Interviewer: The target is a thioesterase domain-containing protein, with this sequence: MLNSKKIPVKMLSQDAFSSWLGIKILEVEKGRCKVAMTVRKEMLNSMNKAHGGISYSLADTAFGFAANTHGKFAVSIETSINHIEALNEGDYLIAESVIEKVGNKLGFNIVEVKRGDELVALFKGVVYRTNKDWE

The starting design is a 68-residue minibinder: HLTVAEIRTVEDFVRLLRQLGLDDFIDDVVDYFADDDDDDDDDDAAAEARARRMRSILRAIIAIEANQ

Co-folded model of the target and the binder:
Amino acid sequence: MLNSKKIPVKMLSQDAFSSWLGIKILEVEKGRCKVAMTVRKEMLNSMNKAHGGISYSLADTAFGFAANTHGKFAVSIETSINHIEALNEGDYLIAESVIEKVGNKLGFNIVEVKRGDELVALFKGVVYRTNKDWE
Amino acid sequence: HLTVAEIRTVEDFVRLLRQLGLDDFIDDVVDYFADDDDDDDDDDAAAEARARRMRSILRAIIAIEANQ
């Protein structure tokens, strides 16, 4: 049986999109995950700010990793994000799941995206917890 | 009989889950949304966003359970 700390590492190793984004795992605990990335030039919109999808993708990765650490295969069913600050090329972003409520069928997470100590996005997500176990 | 589009509160959500025979989700939903159930009536945008999230979550639950 795959232990909870190894599940996000396995998920990332099989995730070409997250790898292309340059997402790295900083910390993993049961129900919590901290990941990081750097905003690159090709991630900028026409106004030279990061596309909103960049912070979303980082937060979504932290969310999915944290939700799956409980051993059940968990599928994202609803997410929302509030964009608080515009992001620039070279910004180093950390997404951390800061609140989790895990139920029988559903899991809920809040993820903060920060640049240094500055909150730049706030993400909320819901997973459906399947009956499938991670192997 | 309550429809998904009519959900405005956690109580509505719970009532509809019962109507659909999805009682196993009730504790999870109550636990999550009870923390957001501040009796505030001063932010209609926030209340509508919360209601939209409830409806979206329920639609997803229904779709997944239909495939079981």

Where do they meet?

Designer: The binder's second and third helices cover a patch of target strands, including I77, E78, K101, L106, F108, V126 and Y128, plus the loop from G103 to K105. All structures and binding outcomes here are computed, not measured.

Interviewer: The first round is I57E/I61V, in the third helix. I57 rests against the target's E78 and V126, and I61 against its L106. Is tighter binding predicted?

Designer: No, far weaker, and the variant has no reliable placement on the target. Glutamate beside E78 probably brings repulsion, while valine shortens a hydrophobic contact.

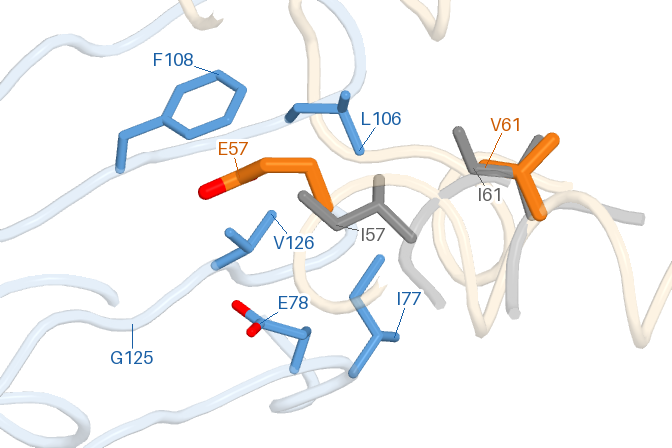
I57E/I61V laid onto the parent's pose near target E78, L106 and V126, with old side chains gray, new ones orange and target residues blue. In every panel, a dashed line is a polar contact in that particular model; the discussion ignores those that don't recur across predictions.

Interviewer: Next is Y32H/Q68E. Y32, in the second helix, lies against the target's F108, and the terminal Q68 grazes its Y128. Would you expect a destabilised complex?

Designer: Yes, that is likely. Both contacts persist, so they explain little, though histidine offers F108 a smaller, more polar ring.

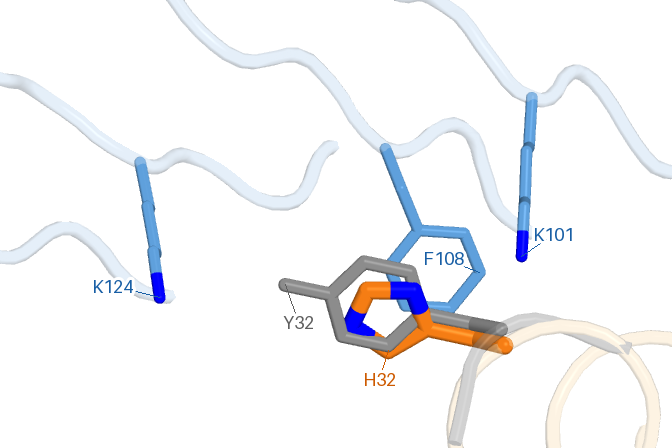
Y32H beside target K101, F108 and K124.

Interviewer: How does F25Q/D35E compare? In the second helix, F25 contacts the target's K105, L106 and Y128, and D35 forms a salt bridge with its K101.

Designer: Predicted binding is far worse. E35 keeps the bridge, and Q25 hydrogen-bonds to Y128 but leaves L106. The binder's I57 and I61 also lose V126 and L106, respectively. One polar bond seems poor compensation for that hydrophobic packing.

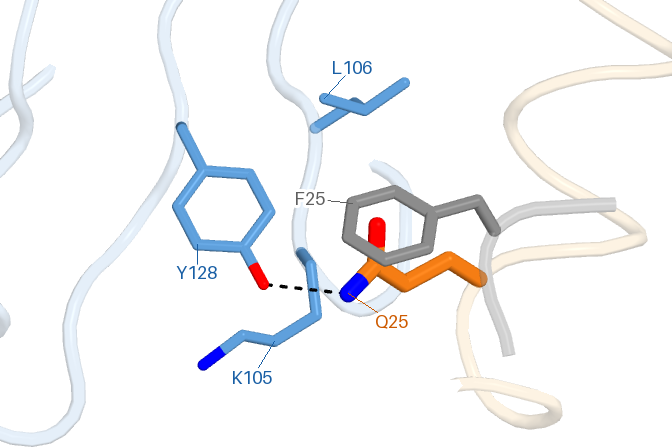
F25Q beside target K105, L106 and Y128.

Interviewer: Does I64V/N67Q improve or worsen predicted binding? Late in the third helix, I64 touches the target's Y128, while N67 has no steady partner.

Designer: It improves it, and this becomes the parent sequence, the best design so far and the base for further mutations. V64 touches both I77 and Y128, while Q67 stays free. The smaller side chain may fit more comfortably, but neither mutation is tested alone.

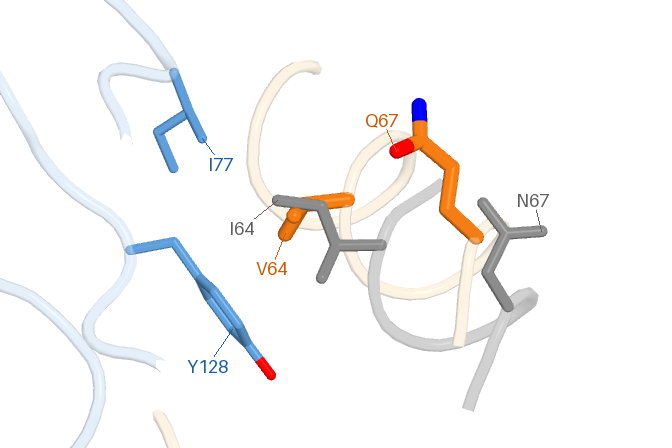
I64V/N67Q with target I77 and Y128.

Interviewer: Rank Y32K/I61R against that parent. Y32 now contacts the target's K101 and F108, and I61 its L106.

Designer: The parent is predicted to bind far more strongly, and the variant finds no convincing pose. Positive charges probably suit neither the hydrophobic L106 and F108 nor the neighbouring K101.

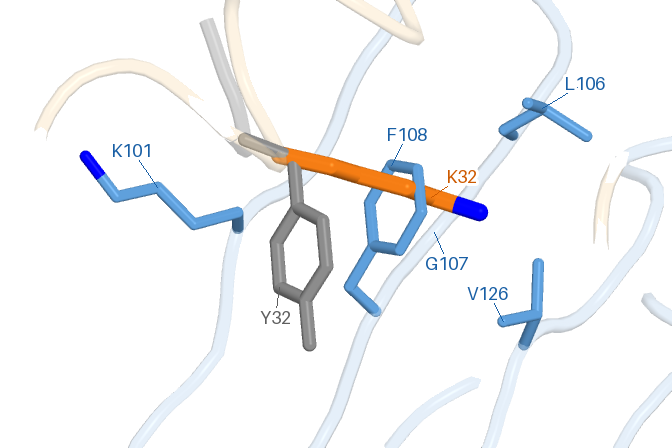
Y32K laid onto the parent's pose near target K101, L106 and F108.

Interviewer: Take D28E/R53L/I61V. D28, in the second helix, hydrogen-bonds to the target backbone at N104, K105 and L106. R53, in the third, bridges to E78 and touches K124, and I61 meets L106. Is the modelled binding tighter?

Designer: No, much weaker. E28 keeps the backbone bonds, but L53 cannot form the salt bridge, and V61 only brushes I77 and L106. The binder's D24 also loses K105. Any of these losses could contribute.

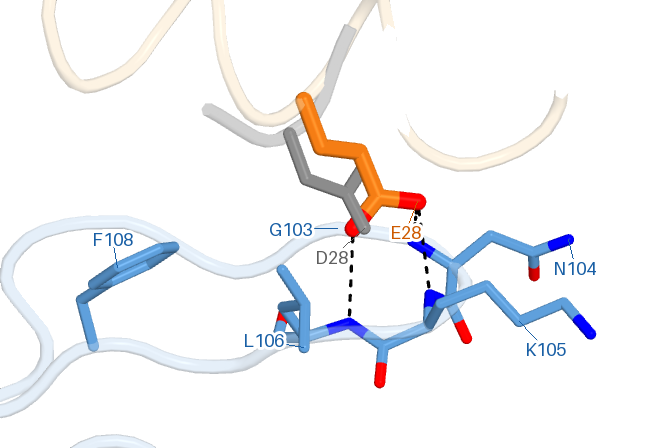
D28E at the target's G103 to L106 stretch.

Interviewer: Would you expect F13M/A60G to destabilise the complex? F13, in the first helix, has no regular target contact, and A60, in the third, sits against the target's I77.

Designer: No, it is likely stabilised, and both mutations join the parent sequence. M13 remains off the interface and G60 just skims I77. Elsewhere, the binder's Y32 gains a hydrogen bond to E100 and its E65 settles against Y128, although some polar contacts disappear. Losing the methyl group may let the helix reseat, but M13 could matter too.

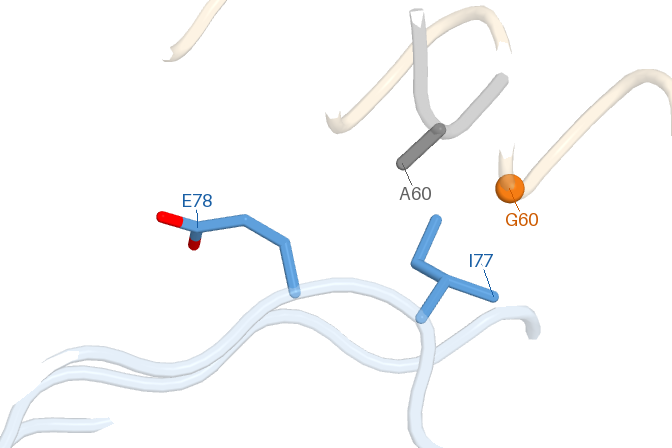
A60G beside target I77 and E78.

Interviewer: How does F25A/Y32N compare? F25 covers the target's K105, L106 and Y128, while Y32 reaches its E100, K101 and F108.

Designer: It is predicted to bind worse. A25 retains only K105, and N32 only F108. The two rings apparently cover surface that short side chains cannot.

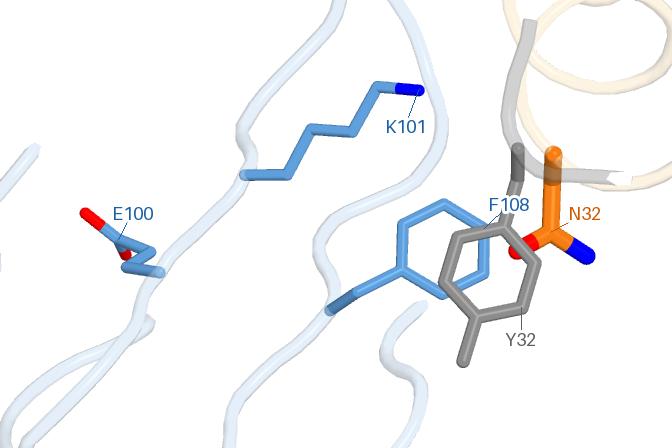
Y32N near target E100, K101 and F108.

Interviewer: Does A34G/S56R/A63R help or hurt predicted binding? A34 in the second helix and A63 in the third lack steady contacts, and S56 only brushes the target's I77 and E78.

Designer: It helps, and all three enter the parent sequence. R56 forms a salt bridge with E78, R63 lightly touches S76 and I77, and G34 stays clear. A second arginine reaching that glutamate is the likeliest reason, though it is not isolated.

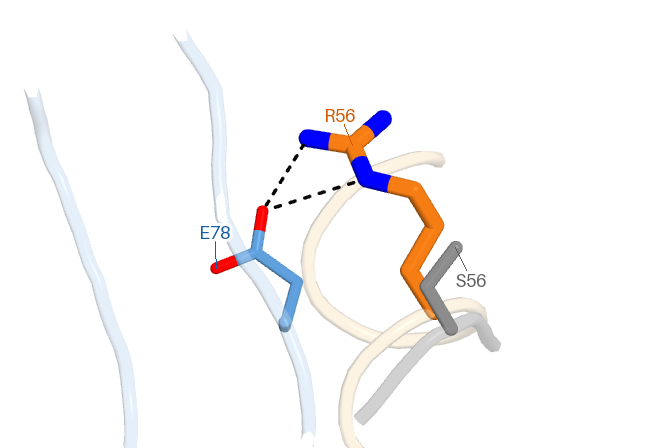
S56R with target E78.

Interviewer: Rank R53E/E65F against the updated parent. R53 bridges to the target's E78, and E65, in the third helix, hydrogen-bonds to its Y128.

Designer: The parent's predicted binding is far stronger. E53 drops out of contact, plausibly repelled by E78, and F65 touches Y128 without the hydrogen bond. The binder's I61 and V64 also lose L106 and Y128, respectively.

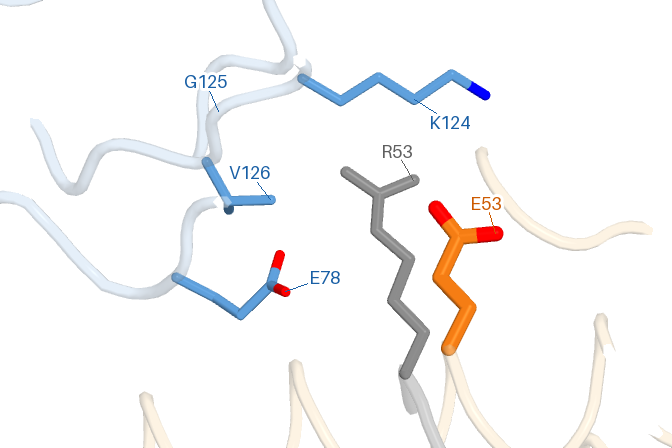
R53E near target E78, K124 and V126.

Interviewer: E6D/D40E changes two binder loop residues with no lasting target contacts. Is it predicted to bind more tightly?

Designer: No, binding is essentially unchanged, so the parent stays. Both keep their charge and remain off the interface.

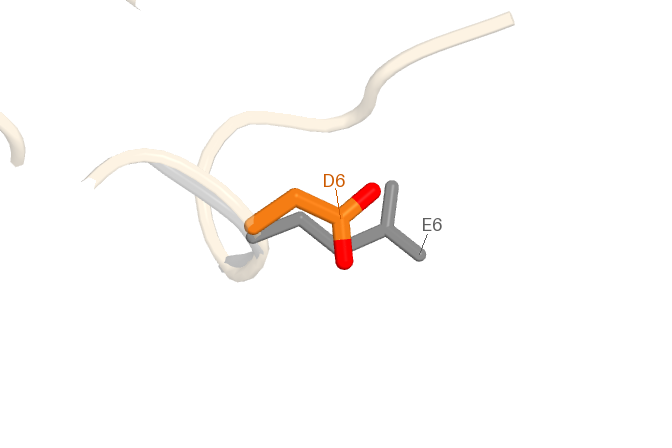
E6D, with no target residue close enough to draw.

Interviewer: Would you expect I57V/V64W to destabilise the complex? I57 contacts the target's E78 and V126, and V64 its Y128.

Designer: Yes, it probably does. V57 no longer reaches V126, while W64 spreads over V75, I77 and Y128. The extra surface either fails to repay that loss or crowds the helix.

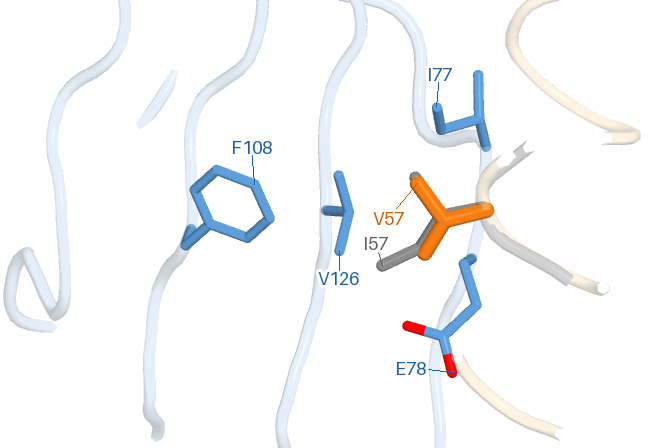
I57V near target I77, E78 and V126.

Interviewer: How does D31E/G60Y compare? D31, in the second helix, has a hydrogen bond with the target's K101 that involves backbone, and G60 skims its I77.

Designer: It is predicted to bind much worse. E31 keeps that bond and Y60 reaches I77 and Y128, but the binder's I57 loses V126 and its E65 packs less against Y128. I suspect the ring wedges the helix away.

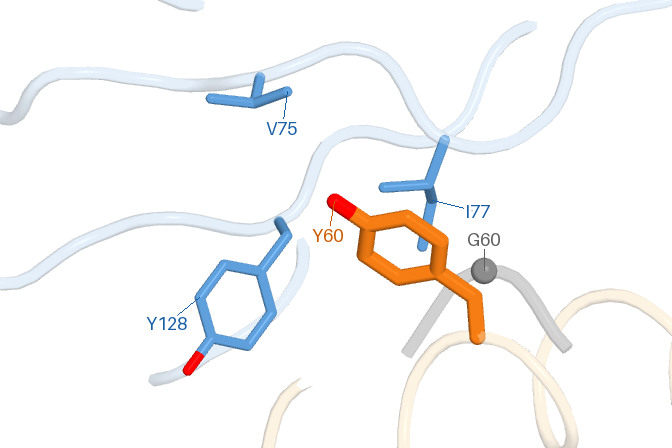
G60Y beside target V75, I77 and Y128.

Interviewer: Does F25Q/V64L improve or worsen predicted binding? F25 lies across the target's K105, L106 and Y128, and V64 also meets Y128.

Designer: It worsens it. Q25 holds only K105, while L64 adds V75 and I77. Position 25 again loses its hold on L106, which may outweigh anything leucine brings.

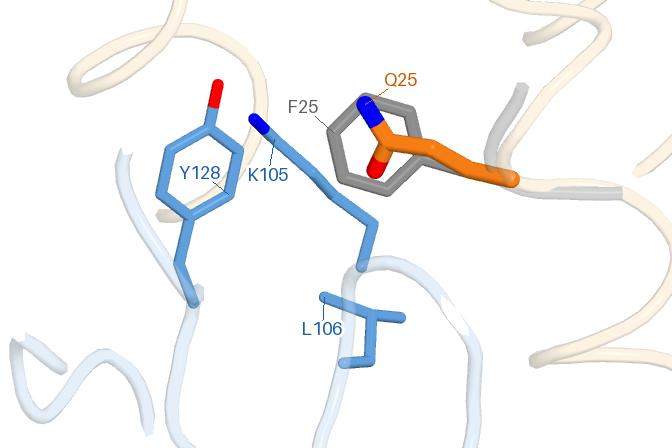
F25Q near target K105, L106 and Y128.

Interviewer: Rank I61V/E65F against the parent. I61 rests on the target's L106, and E65 hydrogen-bonds to its Y128.

Designer: The parent comes out stronger in the predictions. V61 scarcely reaches L106, and F65 again trades the hydrogen bond for packing alone. E65F fares worse still alongside R53E, suggesting that reversing that charge costs more than trimming I61.

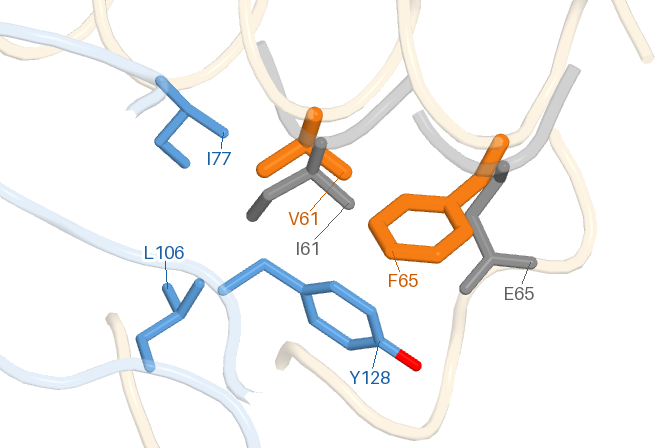
I61V/E65F with target I77, L106 and Y128.

Interviewer: Is D28H/V64F predicted to bind more tightly? D28 bonds to the target backbone from N104 to L106, and V64 touches Y128.

Designer: No, far more weakly. H28 retains the backbone bonds and F64 contacts V75, I77 and Y128, so the contacts do not explain it. Perhaps a compact carboxylate better suits the loop's backbone amides, or the phenyl ring is too bulky.

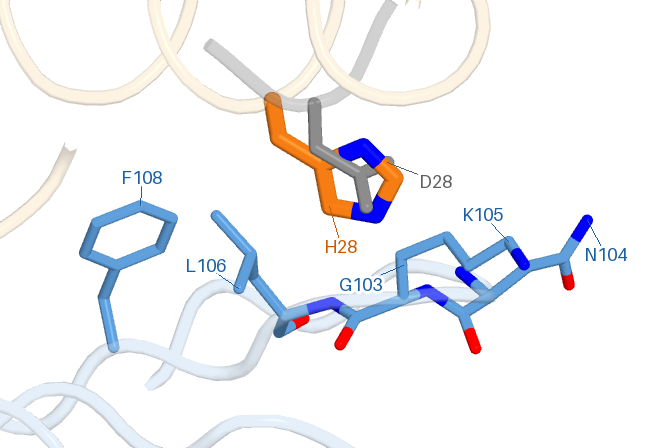
D28H beside target G103, N104, K105 and L106.

Interviewer: Would you expect F25Y/Y32F/V64A to destabilise the complex? F25 contacts the target's K105, L106 and Y128, Y32 its F108, and V64 its Y128.

Designer: Yes, a less stable complex is likely. All three keep their partners and F32 adds K101, but the binder's E65 loses Y128 entirely. That may be the cost, though I cannot assign it to one mutation.

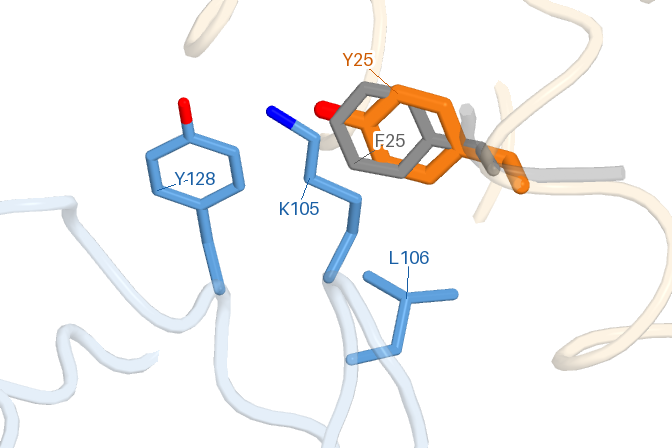
F25Y with target K105, L106 and Y128.

Interviewer: How does R56N/I57L/E65A compare? R56 bridges to the target's E78, I57 touches E78 and V126, and E65 bonds to Y128.

Designer: Its predicted binding is far worse. N56 hardly reaches E78, L57 shifts from E78 to I77 while keeping V126, and A65 loses contact. The binder's R53 also packs less against E78. Polar anchoring seems to weaken at two points along the helix.

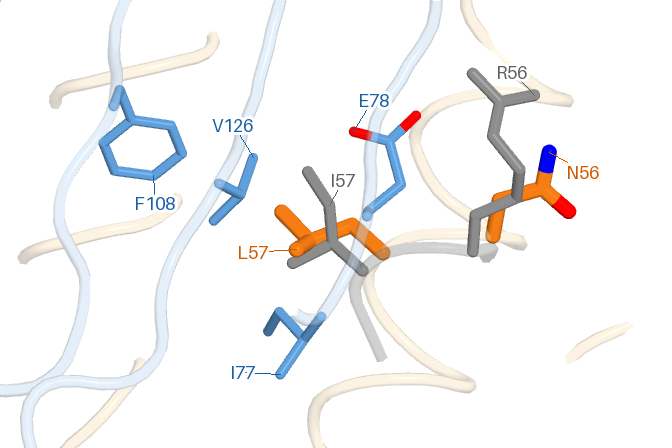
R56N/I57L near target I77, E78 and V126.

Interviewer: Does I57F/E65A improve or worsen predicted binding? Again, I57 sits against the target's E78 and V126, and E65 bonds to its Y128.

Designer: It worsens it greatly. F57 adds I77 and L106, but the binder's R56 loses its bridge to E78, and A65 touches Y128 without a hydrogen bond. The ring may displace the arginine, with E65A probably adding to the loss.

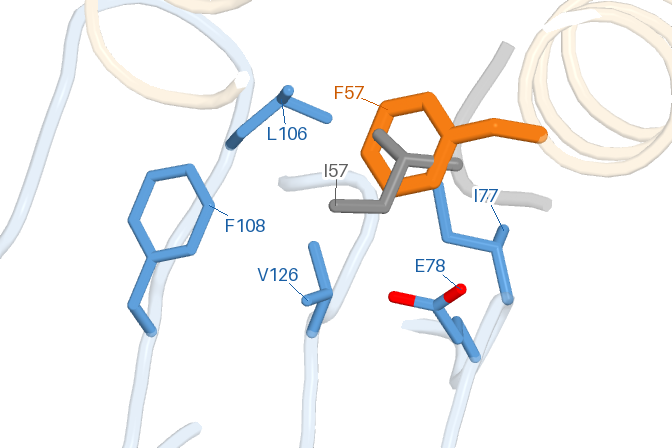
I57F among target I77, E78, L106, F108 and V126.

Interviewer: Which design is best overall?

Designer: The one carrying F13M/A34G/S56R/A60G/A63R/I64V/N67Q. It has a confidently modelled interface and is predicted to bind far better than the start: HLTVAEIRTVEDMVRLLRQLGLDDFIDDVVDYFGDDDDDDDDDDAAAEARARRMRRILRGIIRVEAQQ

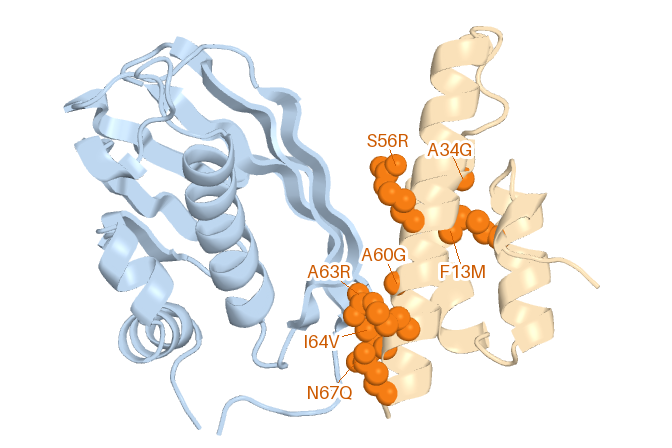
The final complex, with the target pale blue, the binder pale orange and side chains that differ from the start as orange spheres.

Interviewer: What does this target want from a binder?

Designer: Mutations come in groups, so individual preferences are inferences. On the second helix, the predictions favor phenylalanine at 25 against the target's K105, L106 and Y128, aspartate at 28 for the loop backbone, and tyrosine at 32 against F108. On the third, they favor arginines at 53 and 56 around E78, isoleucines at 57 and 61 for V126 and L106, and glutamate at 65 to hydrogen-bond with Y128. Position 60 appears best kept tiny, and 64 suits valine.

They argue against charges at 57 or 61, an acid at 53, shrinking the rings at 25 and 32, and bulk at 57, 60 or 64. Touching more target residues brings no predicted gain when the existing packing and polar anchors give way.